Substitutions in a minibinder against a Mariprofundus transport protein

The target is the energy-coupling factor transport system ATP-binding protein from Mariprofundus, possibly a single domain of it.

Target sequence: MNSDPLTDNSVLILRDAARSLEAAAGEIVLLIGEVGSGKSLWLKRLAGLASFPPQFTATIAGKPPGKEIGAVQMLFDHQPPLWLGQNIGEELSFGLKAMPSRHDLATALATWGVADLESDRDVATLNRLQSVRLRLAAMELSGPVIALLDNPSDALPEADAVTLRDDIAAWVKRSNTTVVVASNRWHDWQPAATQLWRVTAADFLPNREGRHE

Starting binder sequence: MSKLFDNLDKEQIELLKDAMKLLLRQLKNYSSFDDDFYKDIDEIIEEIDKADNVEEIIDAFKKKGRNKDDEYDFYSLAYEYMDELFEILEKLK

Here is the predicted structure of the unmutated complex.
Amino acid sequence: MNSDPLTDNSVLILRDAARSLEAAAGEIVLLIGEVGSGKSLWLKRLAGLASFPPQFTATIAGKPPGKEIGAVQMLFDHQPPLWLGQNIGEELSFGLKAMPSRHDLATALATWGVADLESDRDVATLNRLQSVRLRLAAMELSGPVIALLDNPSDALPEADAVTLRDDIAAWVKRSNTTVVVASNRWHDWQPAATQLWRVTAADFLPNREGRHE
Amino acid sequence: MSKLFDNLDKEQIELLKDAMKLLLRQLKNYSSFDDDFYKDIDEIIEEIDKADNVEEIIDAFKKKGRNKDDEYDFYSLAYEYMDELFEILEKLK
């Protein structure tokens, strides 16, 4: 009898001498802390773009940060967005081993609320919400194990931010992708989060949920 | 293009370095390239970390530029993103 879910498989492990923070597949981890507390810096560390404080080690998608290929993606809080394709179709299909069907491309756009974006439209013409939604559509098509989301909704009006959060939560549920979100508007994200990790630039607190500490 | 490089202060250089490293990191989202491609990305990121000006940032890409007989060419990649560099620099001003 094998009734247990995948309870002992962590896709993300962050350790120091005293504690281990772990996330399994299909979780939404919310990084919390004051503005300037290093939430984005922690995402960059997990992506392999910045060094960890010396007391920390991490495993992300089964590899040291920066050593996995194709399993960890980051949505950066960068304006303008750093596109790999020149138009919608190129961005959605960039780097995929097999070209998605026209149907699959249209489905991804519709799923993310951007069905009206034409394949040949220049990505540089997109507004902020369209850009985030297109990037998430491309992520879903590529199917990462882990997505690192740096302030994905912080610059959006609240109604759009709530809708985007709900769309991301639905994505996590259907894909079993694990998501780590950094946001200064943590209250918007808390209803969807499965864990809360409190951070400073140099450390983290072993806090799975903000209220009970 | 040379005009873009003339007036960036230290903070603007760091923002540009961050943007270029993020661009390169996005290429590692996909497993369809060969191992040498990803090794080259890691080395370019290391060179960008050391860079103090825009020319050194671009030169990090050029160090891995190859002739046309390989399927990846970082000199061409840097060239293709010149419009993004212009937009980034406009934002910094």
């Amino acid at each position: 009898m094998n009734s247990d879910p995948l309870t002992d498989n962590s896709v993300l492990i962050l350790r120091d001498a005293a504690r281990s923070l772990e996330a399994a597949a299909g979780e939404i981890v919310l990084l919390i802390g004051e503005v300037g507390s290093g939430k984005s810096l922690w995402l960059k560390r997990l992506a392999g773009l910045a060094s960890f404080p010396p007391q920390f080690t991490a495993t992300i998608a089964g590899k040291p940060p920066g050593k996995e290929i194709g399993a960890v993606q980051m949505l950066f809080d960068h304006q303008p967005p750093l596109w790999l394709g020149q138009n919608i179709g190129e961005e959605l299909s960039f780097g995929l081993k097999a070209m998605p069907s026209r149907h699959d491309l249209a489905t991804a756009l519709a799923t993310w609320g951007v069905a009206d974006l034409e394949s040949d439209r220049d990505v540089a013409t997109l507004n902020r919400l369209q850009s985030v939604r297109l990037r998430l559509a491309a992520m879903e098509l590529s199917g990462p194990v882990i997505a690192l989301l740096d302030n994905p909704s912080d610059a959006l009006p609240e109604a759009d931010a709530v809708t985007l959060r709900d769309d991301i939560a639905a994505w996590v549920k259907r894909s079993n992708t694990t998501v780590v979100v950094a946001s200064n508007r943590w209250h918007d994200w808390q209803p969807a989060a499965t864990q809360l990790w409190r951070v400073t630039a140099a450390d983290f607190l072993p806090n799975r949920e903000g209220r009970h500490e | 293009m040379s005009k873009l490089f003339d007036n960036l202060d230290k903070e603007q250089i760091e923002l540009l370095k961050d943007a270029m490293k993020l661009l390169l990191r996005q290429l590692k989202n996909y497993s369809s390239f060969d191992d040498d491609f990803y090794k080259d990305i890691d080395e370019i990121i290391e060179e960008i970390d050391k860079a103090d000006n825009v020319e050194e940032i671009i030169d990090a890409f050029k160090k891995k530029g190859r002739n046309k007989d390989d399927e990846y060419d970082f000199y061409s990649l840097a060239y293709e993103y010149m419009d993004e560099l212009f937009e980034i620099l406009e934002k910094l001003k």

All structures and effects on binding below are computed predictions, not measurements.

1. The starting binder, our first incumbent, receives p.Leu22Tyr + p.Phe33Tyr. Leu22, in helix 1, rests on target Phe76 and Leu82, while loop residue Phe33 has no stable contact. The pair appears inconsequential for predicted binding, and the incumbent stays. Tyr22 touches target Phe76 and Leu84, and Tyr33 remains unengaged. The binder shifts, gaining a salt bridge from its Asp18 to target Lys44 but losing hydrogen bonds from its Gln26, so gains and losses may cancel.

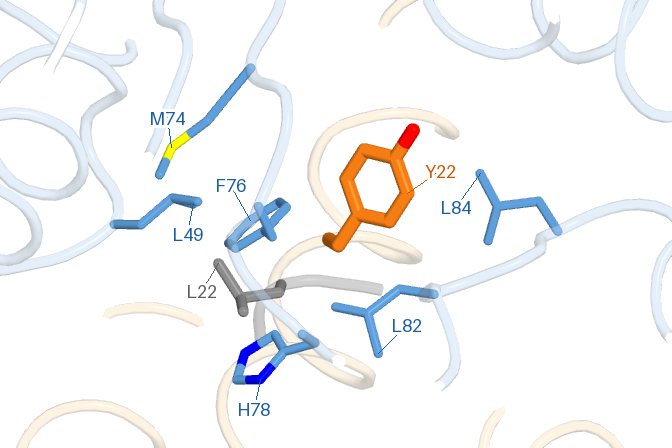
The p.Leu22Tyr site near target Phe76, Leu82 and Leu84, with the old side chain gray, the new one orange and target residues blue. The close-ups each come from a single predicted structure, whose polar contacts are dashed; the discussion ignores those that don't recur across predictions.

2. Next comes p.Ala19Val + p.Asn29Thr + p.Tyr38His. Ala19 and Asn29 in helix 1 touch target Leu82 and Gln73, respectively, and Tyr38 in helix 2 meets target Ile69. Per the model, the combination probably lowers affinity sharply, and it is dropped. No reliable complex emerges to show why, although valine and threonine branch close to the backbone and tend to suit helices poorly.

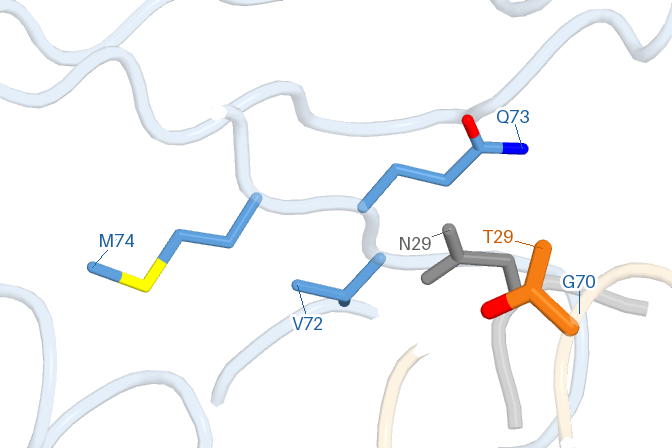
The p.Asn29Thr site, overlaid on the incumbent's pose, near target Val72, Gln73 and Met74.

3. In p.Leu22Ser + p.Tyr81Arg, Leu22 again starts against target Phe76 and Leu82. Tyr81, in helix 4, lies on target Leu84 and hydrogen-bonds to its backbone. Think of the pair as a predicted upgrade to binding, and as the new incumbent. Ser22 keeps the Phe76 contact and hydrogen-bonds to target His78, while Arg81 bonds to the backbone of target Trp83 and Leu84. Binder Asp18 also pairs with target Lys44. The added polar links plausibly help, but neither substitution can be credited alone.

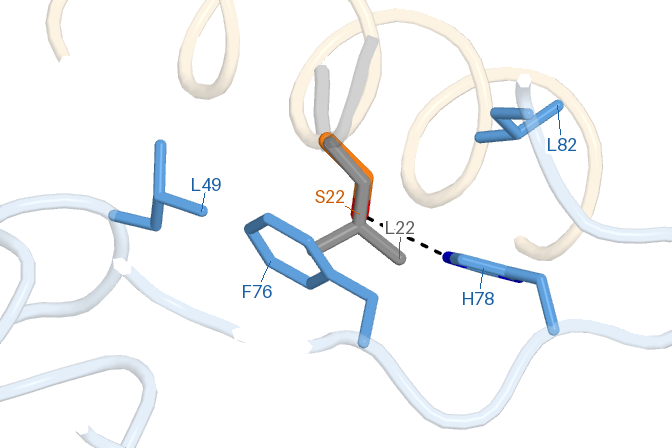
The p.Leu22Ser site beside target Phe76, His78 and Leu82.

4. The step p.Leu23Pro + p.Tyr30Lys alters two helix 1 residues: Leu23 contacts target Leu82, and Tyr30 spreads across target Phe94, Gly95, Leu96 and Ser142. The variant's affinity is estimated to be far lower than the incumbent's, so it is discarded. Its placement on the target is uncertain. Proline lacks the backbone hydrogen a helix needs and may distort this one, while lysine gives up a broad aromatic face.

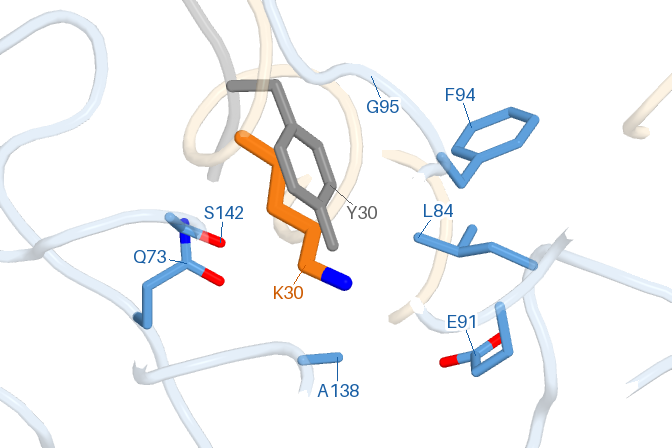
The p.Tyr30Lys site with target Glu91, Phe94 and Gly95.

5. With p.Tyr30Gln + p.Arg81Ile + p.Glu87Met, the residues replaced are Tyr30 on the target's Phe94 patch, Arg81 on the target's Trp83 and Leu84 backbone, and Glu87, which grazes target Pro80 from helix 4. The trio appears highly detrimental to predicted binding and is set aside. The model finds no dependable pose. Isoleucine's side chain cannot donate arginine's hydrogen bonds, which may be part of the cost.

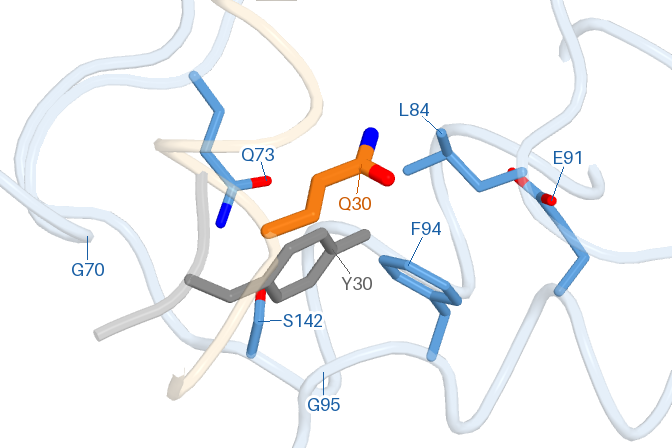
The p.Tyr30Gln site, superposed on the incumbent's pose, near target Phe94, Gly95 and Ser142.

6. Now take p.Tyr30Arg + p.Ile88Val. Tyr30 covers the target's Phe94 patch, and Ile88 in helix 4 leans on target Pro80. Per the model, this probably lowers affinity, and the incumbent stands. Arg30 lies along target Gln73, Leu84 and Phe94 and forms a salt bridge with target Glu91, while Val88 still touches Pro80. However, binder Arg25 and Lys28 lose contacts around target Ile69, Gly70 and Val72, perhaps outweighing the new bridge.

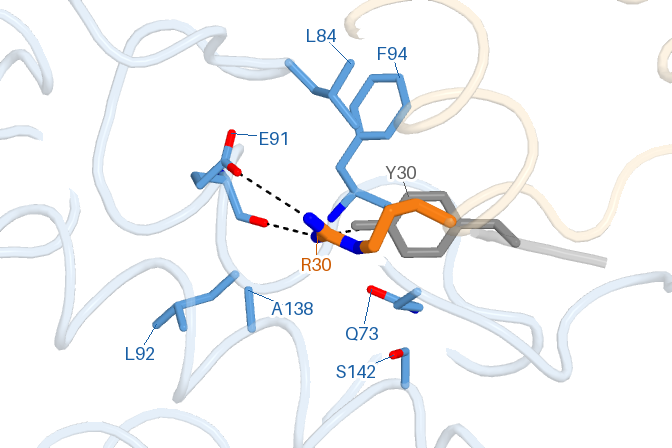
The p.Tyr30Arg site among target Gln73, Leu84, Glu91 and Phe94.

7. The pairing p.Tyr30Arg + p.Ser32Asn changes the same tyrosine and loop residue Ser32, which bonds to the backbone of target Gly95 and touches target Lys97. Think of it as a predicted downgrade to binding, not carried forward. Arg30 again reaches target Glu91, but Asn32 lacks the Gly95 bond. Binder Lys28 again leaves target Ile69 and Gly70, and binder Leu23 leaves target Leu82, suggesting that the helix is seated less well.

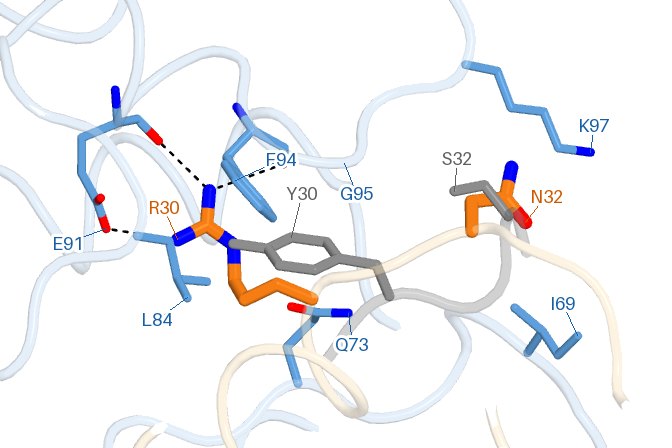
The p.Tyr30Arg and p.Ser32Asn sites, with the old binder laid onto the new pose, near target Glu91, Phe94, Gly95 and Lys97.

8. In p.Lys21Arg + p.Leu23Ile + p.Asp42Gln, Leu23 sits against target Leu82, whereas Lys21 (helix 1) and Asp42 (helix 2) only brush target Leu49 and Lys67, respectively. The variant's affinity is estimated to be much lower than the incumbent's, and it is dropped. No trustworthy pose explains this. Both replacements of Leu23 accompany such a loss, hinting that leucine's shape matters, though neither is tested alone.

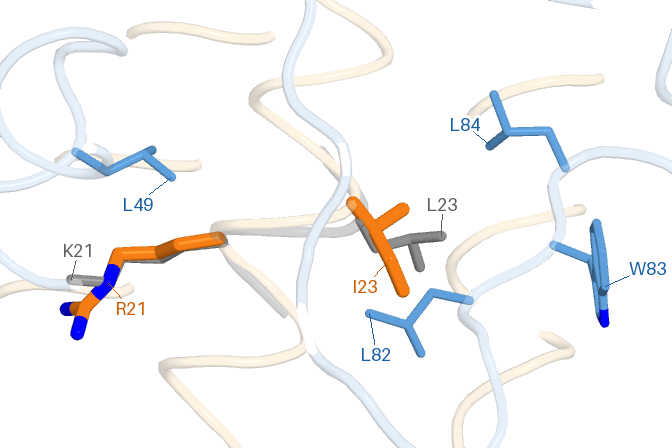
The p.Leu23Ile and p.Lys21Arg sites, overlaid on the incumbent's pose, near target Leu49 and Leu82.

9. Consider p.Tyr30Ile + p.Glu87Leu, replacing the ring on the target's Phe94 patch and the acid at the edge of target Pro80. The pair appears strongly detrimental to predicted binding, leaving the incumbent in place. The binder has no well-defined position on the target. Greasiness alone may be insufficient at position 30, since isoleucine has less reach than tyrosine, but Leu87 could also be responsible.

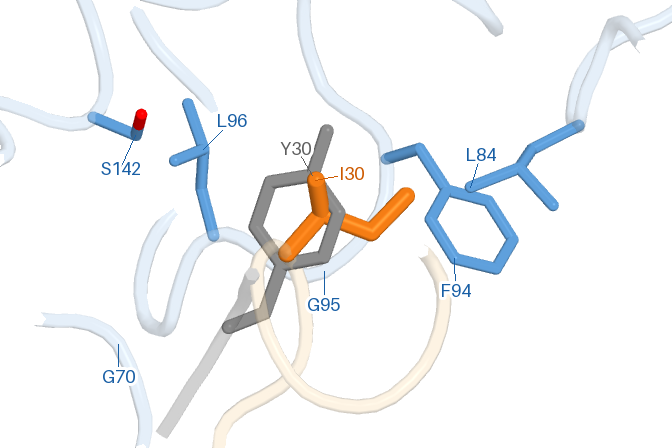
The p.Tyr30Ile site, superposed on the incumbent's pose, near target Phe94, Gly95 and Leu96.

10. The next set is p.Ala19Asn + p.Tyr30Arg + p.Glu84Ser. Tyr30 occupies its usual patch, Ala19 now only skims target His78 and Leu82, and Glu84 in helix 4 skims the target from Pro80 to Trp83. Per the model, the set probably leaves affinity about the same, so the incumbent remains. Asn19 meets target His78, Arg30 bridges to target Glu91, and Ser84 makes little contact. Binder Lys28 again loses its hold, possibly offset by gains such as binder Tyr72 on target Phe94.

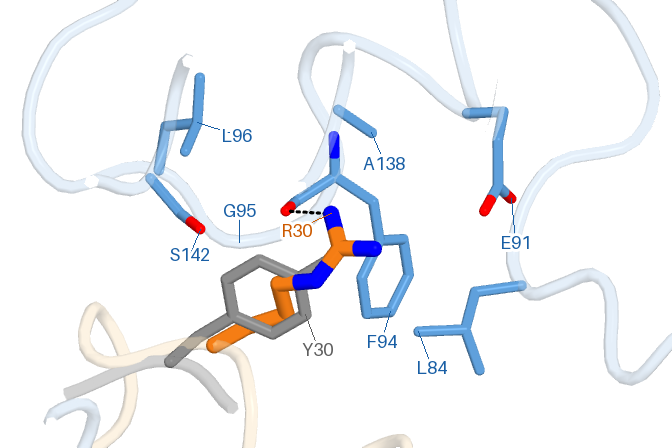
The p.Tyr30Arg site with target Leu84, Glu91 and Phe94.

11. Both substitutions in p.Glu87Asp + p.Ile88Trp lie in helix 4, where Glu87 grazes target Pro80 and Ile88 rests on it. Think of them as a predicted upgrade to binding, which becomes the incumbent. Trp88 covers target Gln79 and Pro80 and hydrogen-bonds to the Gln79 backbone. Asp87 has no lasting contact, and binder Asp18 loses its bridge to target Lys44. Tryptophan's broad ring and hydrogen-bond donor offer a likely explanation, although it is not tested separately.

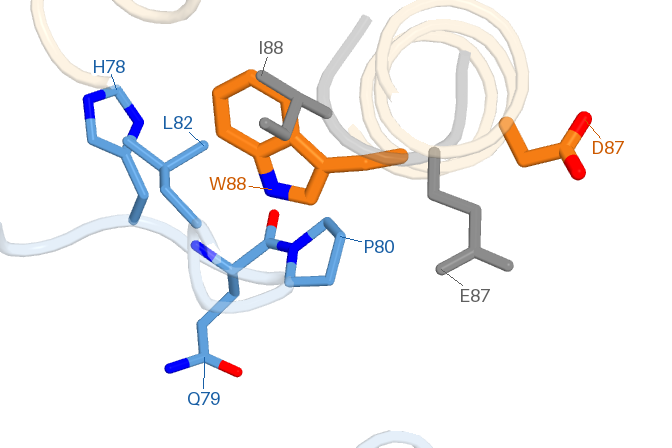
The p.Ile88Trp and p.Glu87Asp sites near target His78, Gln79 and Pro80.

12. Back in helix 1, p.Leu27Val + p.Asn29Glu replaces a leucine lying against target Leu84 and Phe94 and an asparagine touching target Gln73. The variant's affinity is estimated to be far below the incumbent's, and it is discarded. Glu29 gains a salt bridge to target Arg135 and a bond to the target's Met74 backbone, but binder Gln26 loses its own bond to Arg135. The shorter Val27 scarcely reaches Leu84 and leaves Phe94. The new polar contacts apparently cannot make up for these losses.

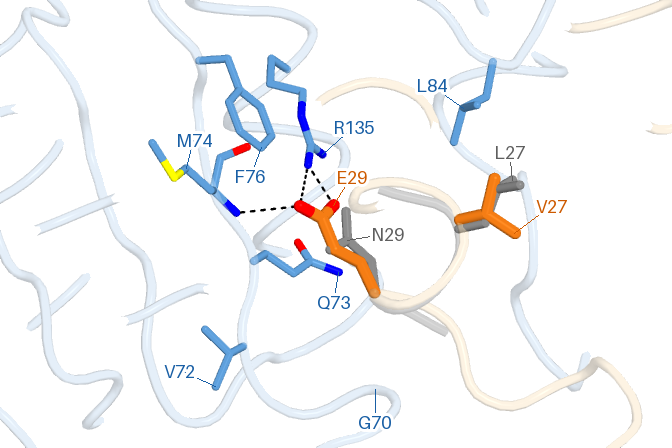
The p.Asn29Glu and p.Leu27Val sites with target Gln73, Met74, Leu84 and Arg135.

13. Next is p.Arg25Phe + p.Tyr30Arg + p.Leu85Val. Arg25 in helix 1 bonds to the backbone of target Ala47 and Val72, touches target Leu49 and Phe76, and pairs with target Glu68. Tyr30 covers the Phe94 patch, and Leu85 in helix 4 brushes target Leu82. The combination appears beneficial to predicted binding and takes over as incumbent. Phe25 nestles among target Ala47, Leu49, Val72, Gln73, Met74 and Phe76, a mostly nonpolar site that should suit a ring. Arg30 bridges to target Glu91, and Val85 meets target Pro80. Binder Asp18 regains target Lys44, while binder Gln26 loosens. Since Arg30 accompanies no gain in earlier steps, the benefit may depend on its partners.

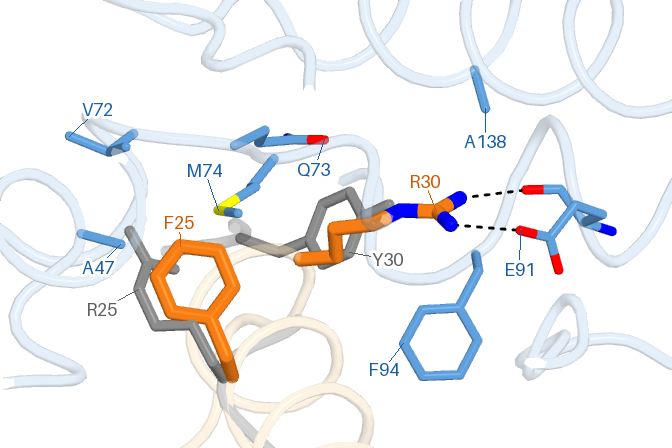
The p.Tyr30Arg and p.Arg25Phe sites with target Ala47, Val72, Met74, Glu91 and Phe94.

14. In p.Gln26Ser + p.Glu84Ser, both original residues make only glancing contacts: Gln26 with target Phe76, Leu82, Leu84 and Arg135, and Glu84 with target Pro80 to Leu82. Per the model, the pair probably lowers affinity, and it is not kept. Both serines touch even less, and binder Arg81 and Val85 lose their packing on target Leu82 and Pro80, respectively. The cost may therefore be indirect, through looser seating of helix 4.

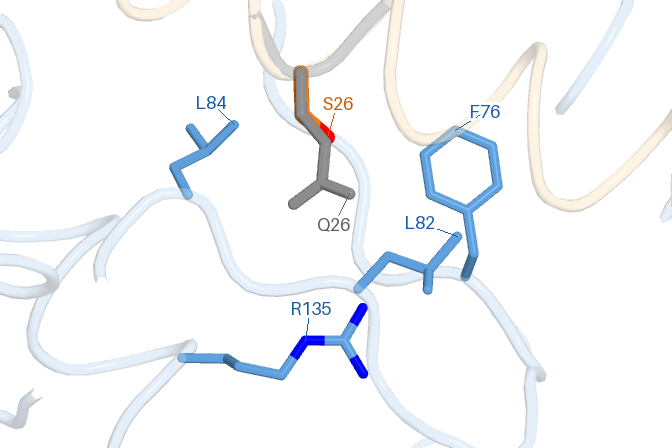
The p.Gln26Ser site near target Phe76, Leu82, Leu84 and Arg135.

15. With p.Asp18Glu + p.Gln26Ser + p.Asp52Glu, the same glutamine changes alongside Asp18, the helix 1 partner of target Lys44, and Asp52, a loop residue with no stable contact. Think of this as a neutral change for predicted binding, with the incumbent retained. Glu18 preserves the bridge, Ser26 stays peripheral, and Glu52 remains unengaged. Serine thus seems tolerable at position 26, suggesting that the previous loss involves Ser84 or the combination.

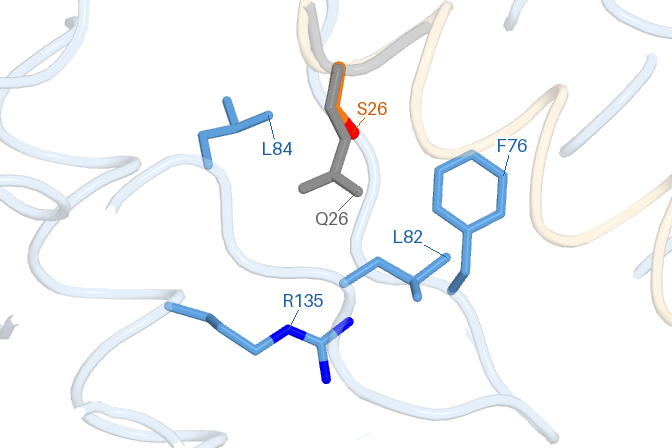
The p.Gln26Ser site alongside target Phe76 and Leu84.

16. The set p.Lys21Trp + p.Tyr38Glu + p.Arg81Leu spans three helices. Lys21 grazes target Leu49, Tyr38 lies on target Ile69, and Arg81 touches target Leu82 while bonding to the target's Trp83 backbone. The variant's affinity is estimated to be much lower than the incumbent's, so it is dropped. Trp21 packs against Leu49 and Glu38 still reaches Ile69, but Leu81 disengages. As in step 5, losing a hydrogen-bond donor at position 81 is a plausible contributor.

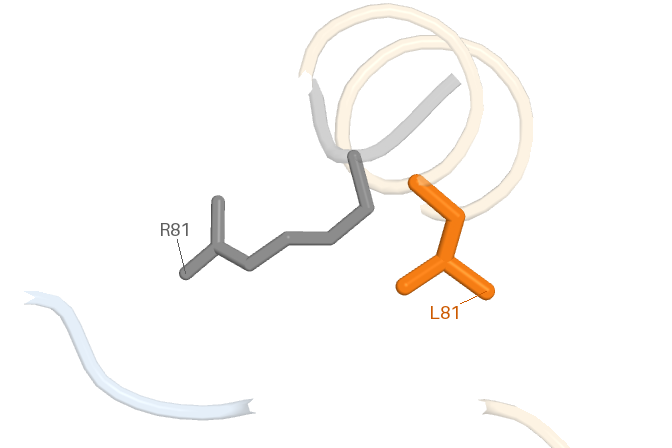
The p.Arg81Leu site, with the old binder laid onto the new pose and no target residue close enough to draw.

17. Now comes p.Arg30Ala + p.Tyr72Ser + p.Val85Ala. Arg30 spans target Gln73, Leu84, Phe94 and Glu91, loop residue Tyr72 also contacts Phe94, and Val85 touches target Pro80. The trio appears severely detrimental to predicted binding and is discarded. Ala30 retains only Phe94, Ser72 loses contact, and Ala85 hardly reaches the target. Shrinking all three side chains removes packing and a salt bridge together, which probably accounts for the drop.

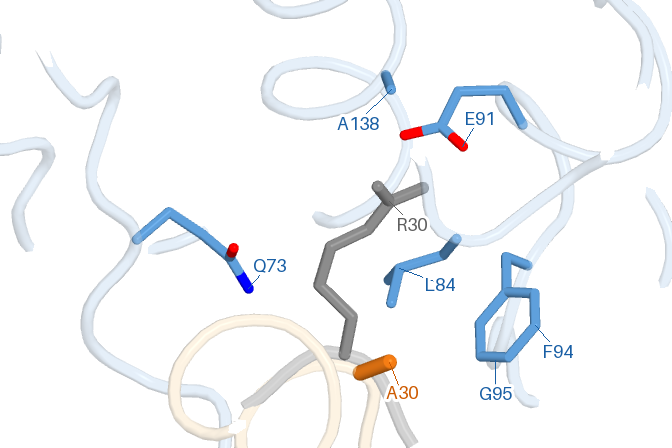
The p.Arg30Ala site with target Gln73, Leu84, Glu91 and Phe94.

18. In p.Asp18Glu + p.Arg30Gln + p.Ser32Pro, Asp18 and Arg30 start out paired with target Lys44 and Glu91, respectively, while Ser32 skims target Gly95. Per the model, the set probably lowers affinity, and the incumbent holds. Glu18 keeps its bridge and Pro32 settles on Gly95. Gln30 touches target Leu84 and Phe94 and bonds to target Gln73, but has no charge to pair with Glu91. That loss, along with binder Tyr72 leaving Phe94, may explain the decline.

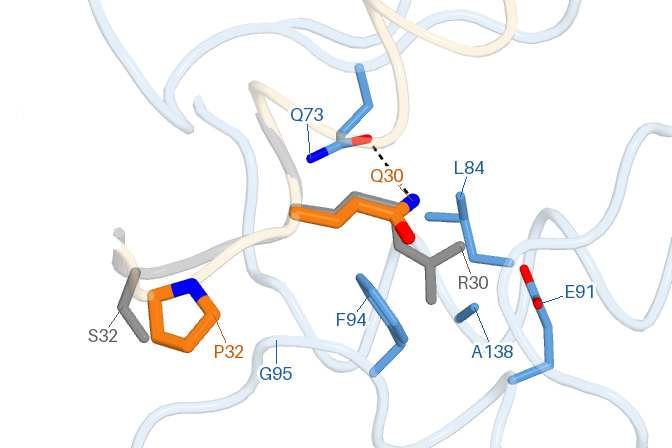
The p.Arg30Gln and p.Ser32Pro sites near target Gln73, Glu91, Phe94 and Gly95.

The best design is the step 13 variant, which also carries the substitutions of steps 3 and 11. It has a confidently modelled interface and is predicted to bind far better than the starting design.

Final binder sequence: MSKLFDNLDKEQIELLKDAMKSLLFQLKNRSSFDDDFYKDIDEIIEEIDKADNVEEIIDAFKKKGRNKDDEYDFYSLAYERMDEVFDWLEKLK

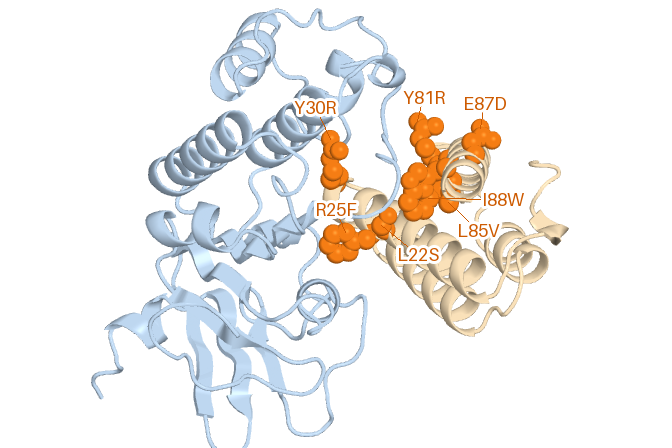
The whole final complex, with the target pale blue, the binder pale orange and the side chains that differ from the start shown as orange spheres.

The predictions favor a binder that engages this target mainly through helices 1 and 4, although every lesson comes from combined substitutions. In helix 1, they favor an aromatic ring at 25 for the site around target Leu49, Met74 and Phe76, and leucines at 23 and 27 against target Leu82 and Phe94. Position 30 suits a far-reaching side chain: tyrosine or, with suitable partners, arginine bridging to target Glu91. Serine at 22 and either acid at 18, facing target Lys44, supply polar links.

In helix 4, they favor a hydrogen-bond donor such as arginine at 81 for the target's Trp83 backbone, and tryptophan at 88 with valine at 85 around target Pro80. Binder Lys28 and Tyr38 on target Ile69, and binder Tyr72 on target Phe94, complete the interface. The predictions argue against proline within helix 1, beta-branched replacements for Leu23 or Leu27, aliphatic residues at 81, shortening the side chains around target Phe94, and accepting a new salt bridge at the expense of existing packing.